# Designing a minibinder against a tail terminator

The target is a tail terminator protein, or possibly one domain of it: MPQSITDTVVEILQTKFPDALVDTWVQNVDYRRFPFFNVRRIGGPRHPRRPRQLSFPVIELTLIGNENLDSTYDLYDDAVLALYDAVKRQTQTAHGYLHSMEETMGATEFDSPYTDTWRVQGLIKFGLRPLRN

The starting design is a 93-residue minibinder: SRHQRRRIRRHHRRALELVRSGESPIDAVFAFDDLIEAYQAAAAGGDPQLIADLARIQRLQLEFEQNTPPVTGRNRPAIADIARRLQEVADRV

Predicted complex (target, then binder):
């Protein structure tokens, strides 16, 4: 059963924020729409005893907003809370579910590459399990 | 089959042991995975009781995860109820 942390996170966030762009392919997008979440896997090992049943991927979650810094932080915080809720509810996606999460870098402002926008980013370590059943 | 029932009983004992001990919630989750697989193999023949019990085991795994770390702190009354309900399913095998 193929699992995908990026597809799992994208599905959860796109469901919660239907008017946002949620994507894993920032450099391949021909246009920029805001608000915009980028979901990037940057590493993380599999469980040493049960590597098909649990892994610990690390995601870099980036939000770029075009209103102001405060609203960008607010939307980022709402996204993180939606992920915590998906853990609590054990929300099933076609690509797996989130068994656990830990913010290893909380919401942090970075320079945005786009004029008149704001970038908030963090790092999250998930426990990823295969779709139940 | 007699072989499939023995496999299910073995995995029930392991899952009950881990749920009751509380020492390793993730190992209990893995034991539920093994138990579910055993039920799936046995239920493939269409036995309605095994199909229903498979669904019950899947629900108990979900409830166990929701009531233990890392999802939440350890909810001891809920875990005790899960163990009791898991034993009731085991008794039907």
């Amino acid at each position: 059963m193929p699992q995908s942390i990026t597809d799992t996170v994208v599905e959860i966030l796109q469901t919660k924020f239907p008017d946002a762009l949620v994507d894993t392919w920032v450099q391949n997008v021909d246009y920029r729409r805001f608000p915009f979440f980028n979901v990037r896997r940057i590493g993380g090992p599999r469980h040493p005893r049960r590597p098909r049943q649990l892994s610990f991927p690390v995601i870099e979650l980036t939000l770029i907003g075009n209103e102001n810094l405060d609203s960008t932080y607010d939307l980022y915080d709402d996204a993180v809370l939606a992920l915590y809720d998906a853990v609590k509810r054990q929300t099933q996606t076609a690509h797996g579910y989130l068994h656990s999460m830990e913010e290893t870098m909380g919401a942090t402002e970075f320079d945005s590459p786009y004029t008149d926008t704001w970038r908030v980013q963090g790092l999250i370590k998930f426990g990823l399990r295969p779709l139940r059943n | 089959s007699r072989h499939q029932r023995r496999r299910i009983r073995r995995h029930h004992r392991r899952a009950l042991e881990l749920v009751r001990s509380g020492e390793s919630p993730i190992d209990a989750v893995f034991a539920f995975d093994d138990l579910i697989e055993a039920y799936q193999a046995a239920a493939a023949g269409g036995d309605p009781q095994l199909i229903a019990d498979l669904a019950r085991i899947q629900r108990l795994q979900l409830e166990f995860e929701q009531n233990t770390p890392p999802v939440t702190g350890r909810n001891r009354p809920a875990i005790a109820d899960i163990a009791r309900r898991l034993q009731e399913v085991a008794d039907r095998v």

The site spans helices, strands and arginine-rich loops. The binder's second helix faces target His47, Arg49, Arg50, Gln53, Leu54 and Arg129, while its third helix and the following loop face target Lys88, Gln90, Tyr97, His99, Ser100 and Arg132. All structures and binding effects here are model predictions, not experimental findings. Each variant is compared with the baseline, the best design up to that point, and every change is in the binder.

## 1. V29S, P70Q and V71I

Binder Val29 rests against target Arg129, Pro70 lies on target His99 and Ser100, and Val71 grazes the area around target Val87. These changes yield a binder predicted to grip far less firmly than the baseline. Ser29 only brushes the target, Gln70 keeps just Ser100, and Ile71 makes no lasting contact. Thinner packing may be responsible, despite a new contact between binder Gln61 and target Arg132.

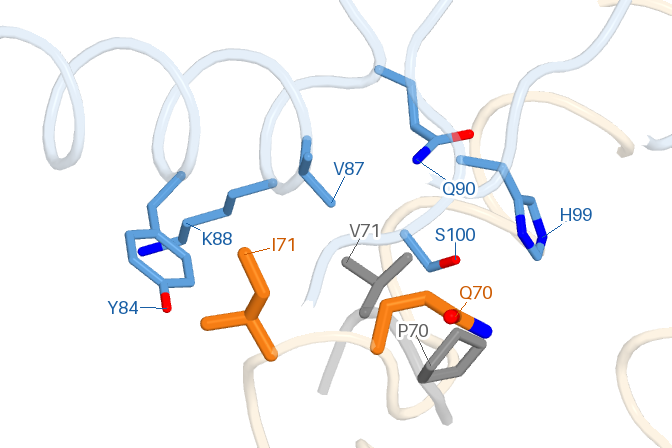
P70Q and V71I near target Val87, His99 and Ser100, with old side chains in gray, new ones in orange and target residues in blue. Each close-up shows one of several predicted models, with close polar atoms joined by dashes; the text follows the consensus of the predictions, so the two can differ.

## 2. F30R and V71E

Binder Phe30 nestles among target His47, Arg50, Gln53 and Leu54, while Val71 makes only glancing contacts. After these changes, the binder is expected to bind much more loosely, and the model cannot place it reliably. Arg30 would trade an aromatic ring for a positive charge beside target arginines, though Glu71 may also contribute.

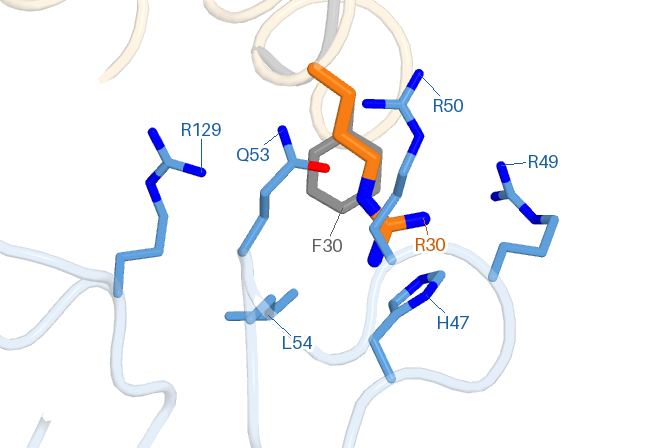
F30R, overlaid on the baseline pose, among target His47, Arg50, Gln53 and Leu54.

## 3. E65L and P69N

Binder Glu65 lies against target Gln90 and Tyr97, hydrogen-bonds to the tyrosine and forms salt bridges with target Arg129 and Arg132. Pro69 has no stable contact. If both changes were made, binding would be expected to improve, so this variant becomes the baseline.

Leu65 keeps the packing without the polar bonds. Asn69 hydrogen-bonds to the backbone of target Val87 and Lys88, which proline cannot do. Binder Gln58, Gln66 and Val71 also gain contacts, while Pro70 leaves target His99. A better-seated loop may outweigh the lost salt bridges, but neither change can take sole credit.

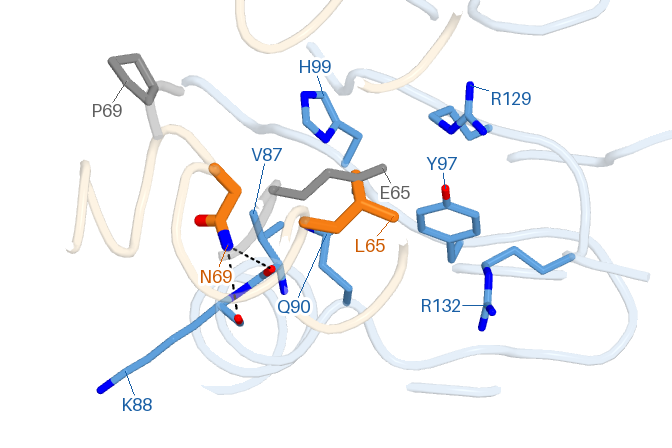
E65L and P69N beside target Val87, Lys88, Gln90 and Tyr97.

## 4. D33L, L62Q and T72Q

Binder Asp33 hydrogen-bonds to target Gln53 and pairs with target Arg129. Leu62 skims the area around target Gln90, and Thr72 skims target Lys88. The resulting binder is predicted to hold on far less firmly, with no dependable docking position. Leucine can make neither of Asp33's polar bonds, which is one plausible cause.

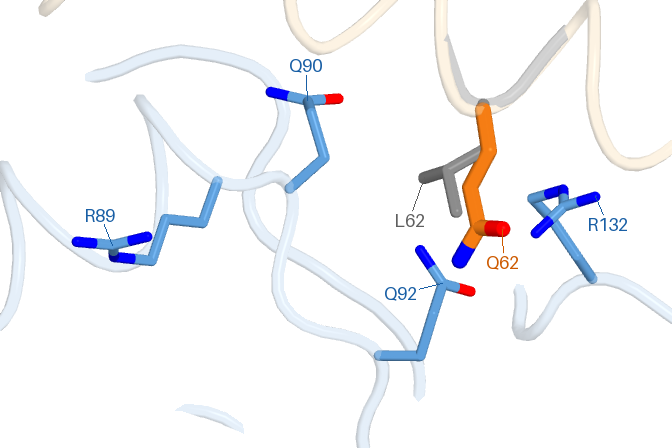
L62Q, overlaid on the baseline pose, near target Arg89, Gln90, Gln92 and Arg132.

## 5. D34N, Q61L and L65E

Binder Asp34 forms a salt bridge with target Arg50, Gln61 hydrogen-bonds to target Arg132, and Leu65 sits on target Gln90 and Tyr97. After these changes, the modelled binding is much looser. Neutral Asn34 lets go of Arg50, Leu61 merely packs against Arg132, and binder Gln58 loses its bond to that residue. Glu65 regains polar bonds to target Tyr97 and Arg129, apparently too little to compensate.

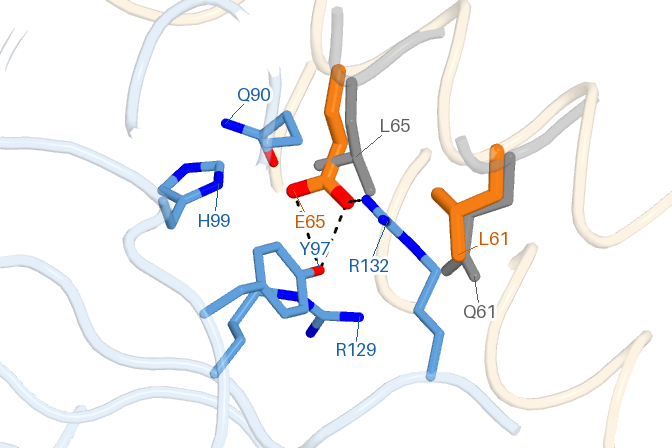
L65E and Q61L near target Gln90, Tyr97, Arg129 and Arg132.

## 6. Q58Y

Binder Gln58 shares a backbone hydrogen bond with target Arg132. If this change were made, predicted binding would be severely compromised, and the model finds no convincing arrangement for the pair. The ring may fit poorly by the end of the target chain, though the contacts do not establish this.

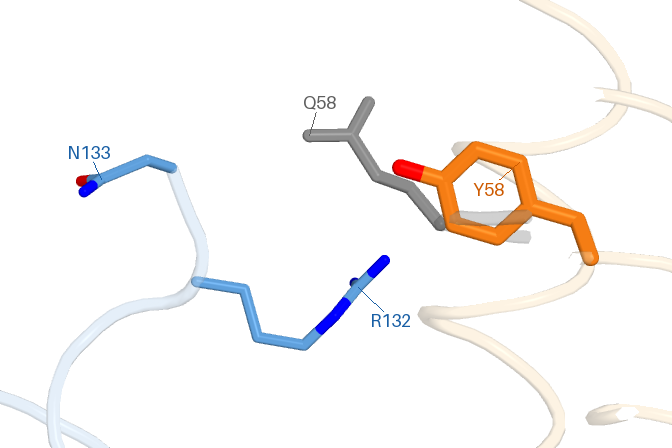
Q58Y, overlaid on the baseline pose, beside target Arg132 and Asn133.

## 7. D34E

This change keeps the charge of binder Asp34, the partner of target Arg50, and adds one methylene. It yields a binder predicted to grip less firmly. Glu34 forms no lasting contact, binder Val29 leaves target Arg129, and binder Asp33 loses its hydrogen bond to target Gln53. Since Asn34 also loses the salt bridge, this position seems to need both negative charge and short reach.

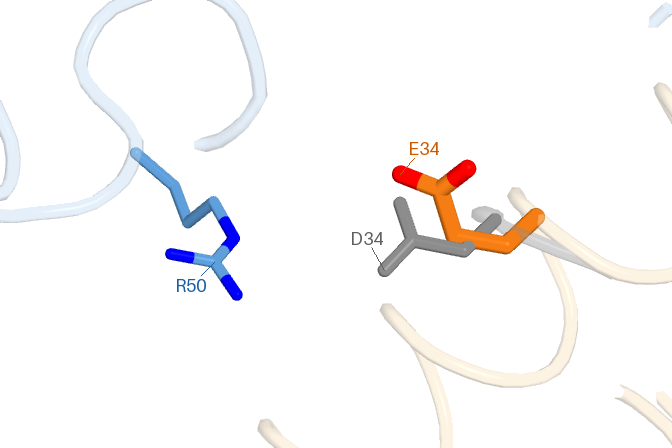
D34E beside target Arg50.

## 8. D34E, Q66W and V71E

Binder Asp34 pairs with target Arg50. Gln66 bonds to the backbone of target Arg89 and touches Gln90, while Val71 now rests on target Tyr84, Val87 and Lys88. After these changes, the binder is predicted to bind far more loosely, and its placement is uncertain. The drop exceeds that of D34E alone, suggesting a further cost from the bulky Trp66, the charged Glu71 or both.

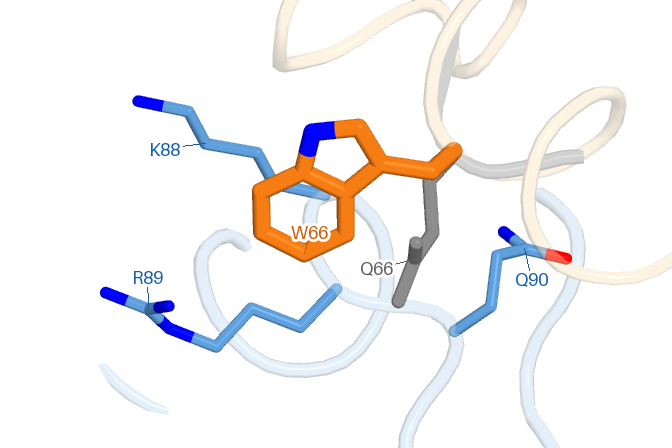
Q66W, overlaid on the baseline pose, near target Lys88, Arg89 and Gln90.

## 9. V29T, R56E and N69T

Binder Val29 touches target Arg129, Arg56 has no regular partner, and Asn69 bonds to the backbone of target Val87 and Lys88. With these changes, binding is expected to be badly compromised. Thr29 preserves its contact and Glu56 makes none, but Thr69 only leans on target Gln90. Losing the backbone bonds is the likeliest explanation, as threonine lacks asparagine's amide and reach.

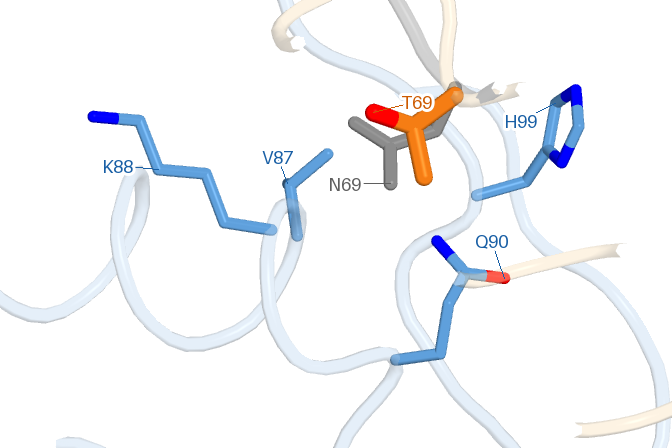
N69T near target Val87, Lys88 and Gln90.

## 10. R59A, L65I and P70L

Binder Arg59 grazes target Arg132, Leu65 lies on target Gln90 and Tyr97, and Pro70 meets target Ser100. These changes yield a much weaker predicted grip. Ile65 trades Tyr97 for target His99, Ala59 and Leu70 make no stable contacts, and binder Val29, Gln58 and Gln66 each lose one. Isoleucine's different branching or a loop loosened by losing proline could shift the fit.

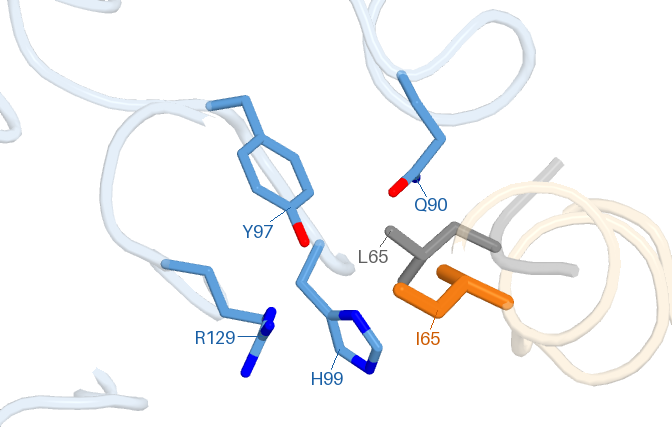
L65I near target Gln90, Tyr97 and His99.

## 11. D27E, R56E and T72A

Binder Asp27 forms a salt bridge with target Arg49, Arg56 has no regular partner, and Thr72 brushes target Lys88. After these changes, the binder is predicted to bind more tightly, and all three carry into the new baseline.

Glu27 keeps the salt bridge, Glu56 stays out of contact, and Ala72 still brushes Lys88. Binder Asn69 shifts its packing from target Val87 to Gln90, and Gln66 stops packing on target Arg89. These small differences do not explain the gain, although extra negative charge may suit so basic a site.

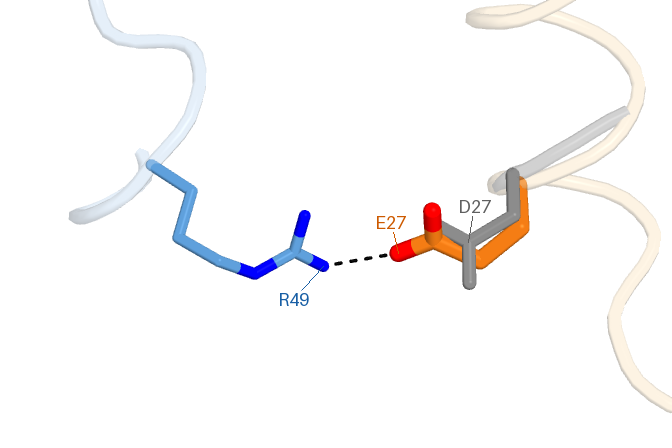
D27E beside target Arg49.

## 12. F30Q and V71E

Binder Phe30 sits among target His47, Arg50, Gln53 and Leu54, and Val71 lies against target Val87 and Lys88. If these changes were made, binding would be expected to suffer greatly, and no trustworthy complex emerges. Neutral Gln30 does not rescue the loss seen with Arg30, which suggests the ring matters. Both variants also carry Glu71, however, so the effects cannot be separated.

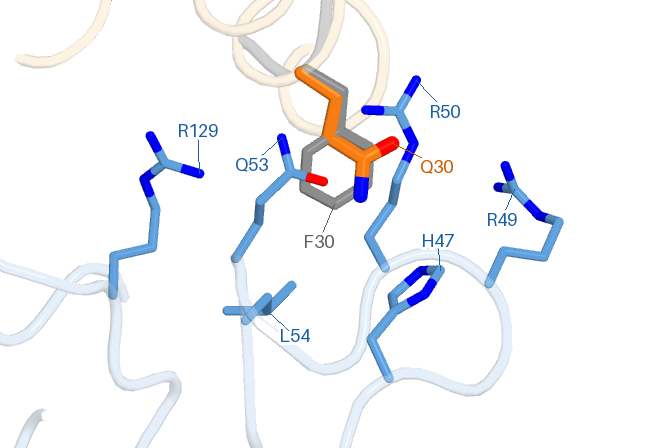
F30Q, overlaid on the baseline pose, among target His47, Arg50, Gln53 and Leu54.

## 13. R76P

Binder Arg76, in the fourth helix, makes no sustained contact with the target. This change yields a binder predicted to grip more firmly, and it joins the baseline. Pro76 makes no contact either, so the interface offers no explanation. Proline might steady the nearby loop, or removing a positive charge might help.

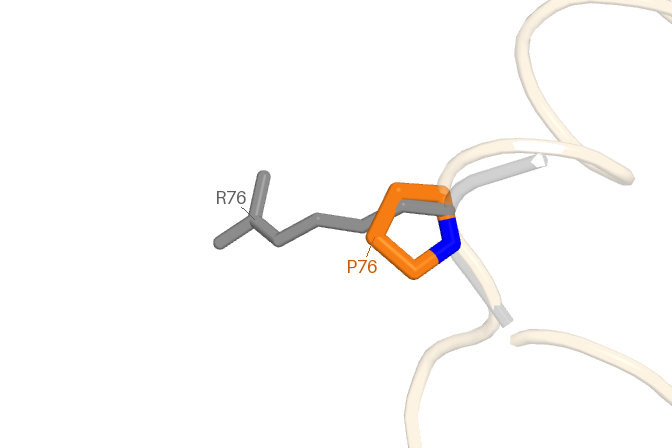
R76P, with no target residue close enough to be drawn.

## 14. A72Y

Binder Ala72 only just reaches target Lys88. After this change, the binder is expected to bind much more loosely. Tyr72 does pack against Lys88, and binder Pro70 regains target His99, but binder Gln66 and Asn69 lose target Gln90 and Val71 loses Lys88. The ring appears to make its contact by displacing its neighbors.

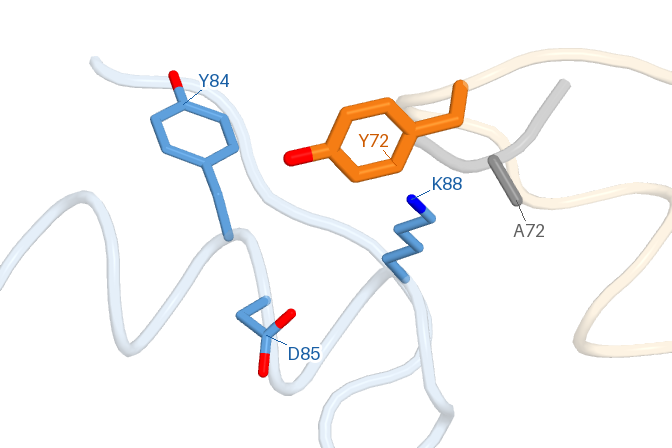
A72Y near target Tyr84, Asp85 and Lys88.

## 15. A72K

A long, positive side chain replaces binder Ala72 at the edge of target Lys88. If this change were made, predicted binding would be heavily compromised. Lys72 packs against Lys88, while binder Asn69 loses its bond to the backbone of target Val87 and its contact with target Gln90. As with tyrosine, bulk seems to unseat the loop, and here charge repulsion may add to the cost.

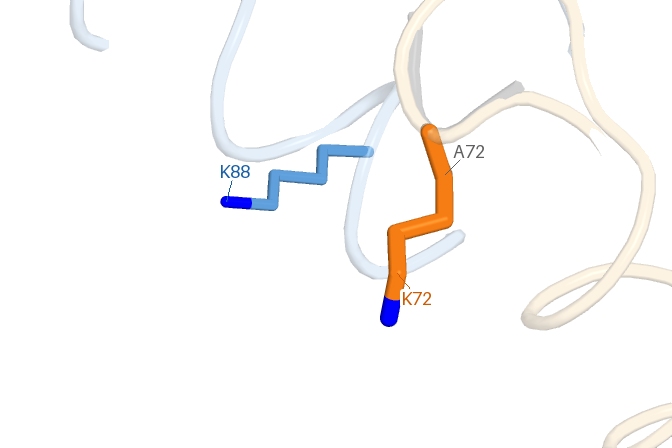
A72K beside target Lys88.

## 16. E27K

This change reverses the charge of binder Glu27, which pairs with target Arg49. It yields a binder predicted to grip less firmly. Lys27 holds no contact, and a new salt bridge between binder Asp33 and target Arg132 does not appear to make up the loss. Aspartate and glutamate both pair with Arg49, so charge seems to be the main requirement here.

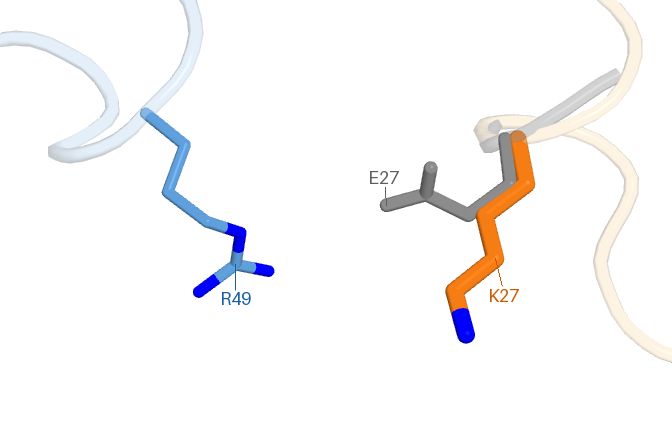
E27K beside target Arg49.

## The resulting design

The best design is variant 13, which carries D27E, R56E, E65L, P69N, T72A and R76P: SRHQRRRIRRHHRRALELVRSGESPIEAVFAFDDLIEAYQAAAAGGDPQLIADLAEIQRLQLEFLQNTNPVAGRNPPAIADIARRLQEVADRV

It is predicted to bind far better than the starting design, and its interface is modelled with confidence.

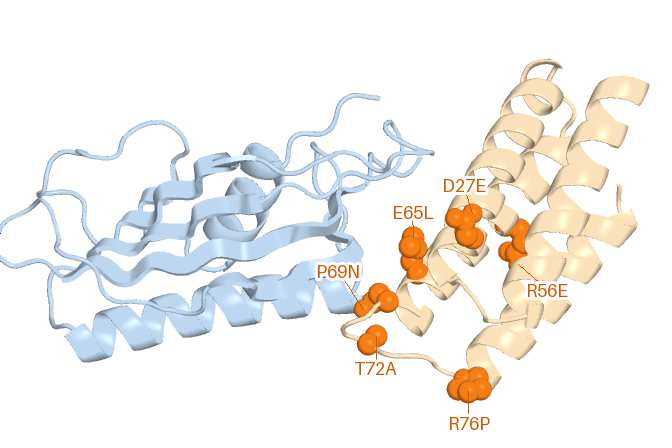
The final complex, with the target in pale blue, the binder in pale orange and side chains that differ from the start as orange spheres.

## What this target wants

On the binder's second helix, the predictions favor acids facing the target's arginines: glutamate or aspartate at 27 for Arg49, and specifically aspartate at 34 for Arg50. The preferred designs also keep Asp33 for target Gln53 and Arg129, with Ile26, Val29 and Phe30 providing nonpolar packing.

On the third helix and loop, they favor Leu65 against target Gln90 and Tyr97, and the amides of Gln66 and Asn69 bonded to the target backbone from Val87 to Arg89. Pro70 and Val71 complete the packing, and position 72 does best when small. Away from the interface, proline is favored at 76.

The predictions argue against tyrosine at 58, large side chains at 72 and positive charge at 27. They also discourage polar replacements for Phe30 and Val71, although these appear only in combination with other changes. An added contact seems to be worth little if it disturbs the loop's existing hold on the target.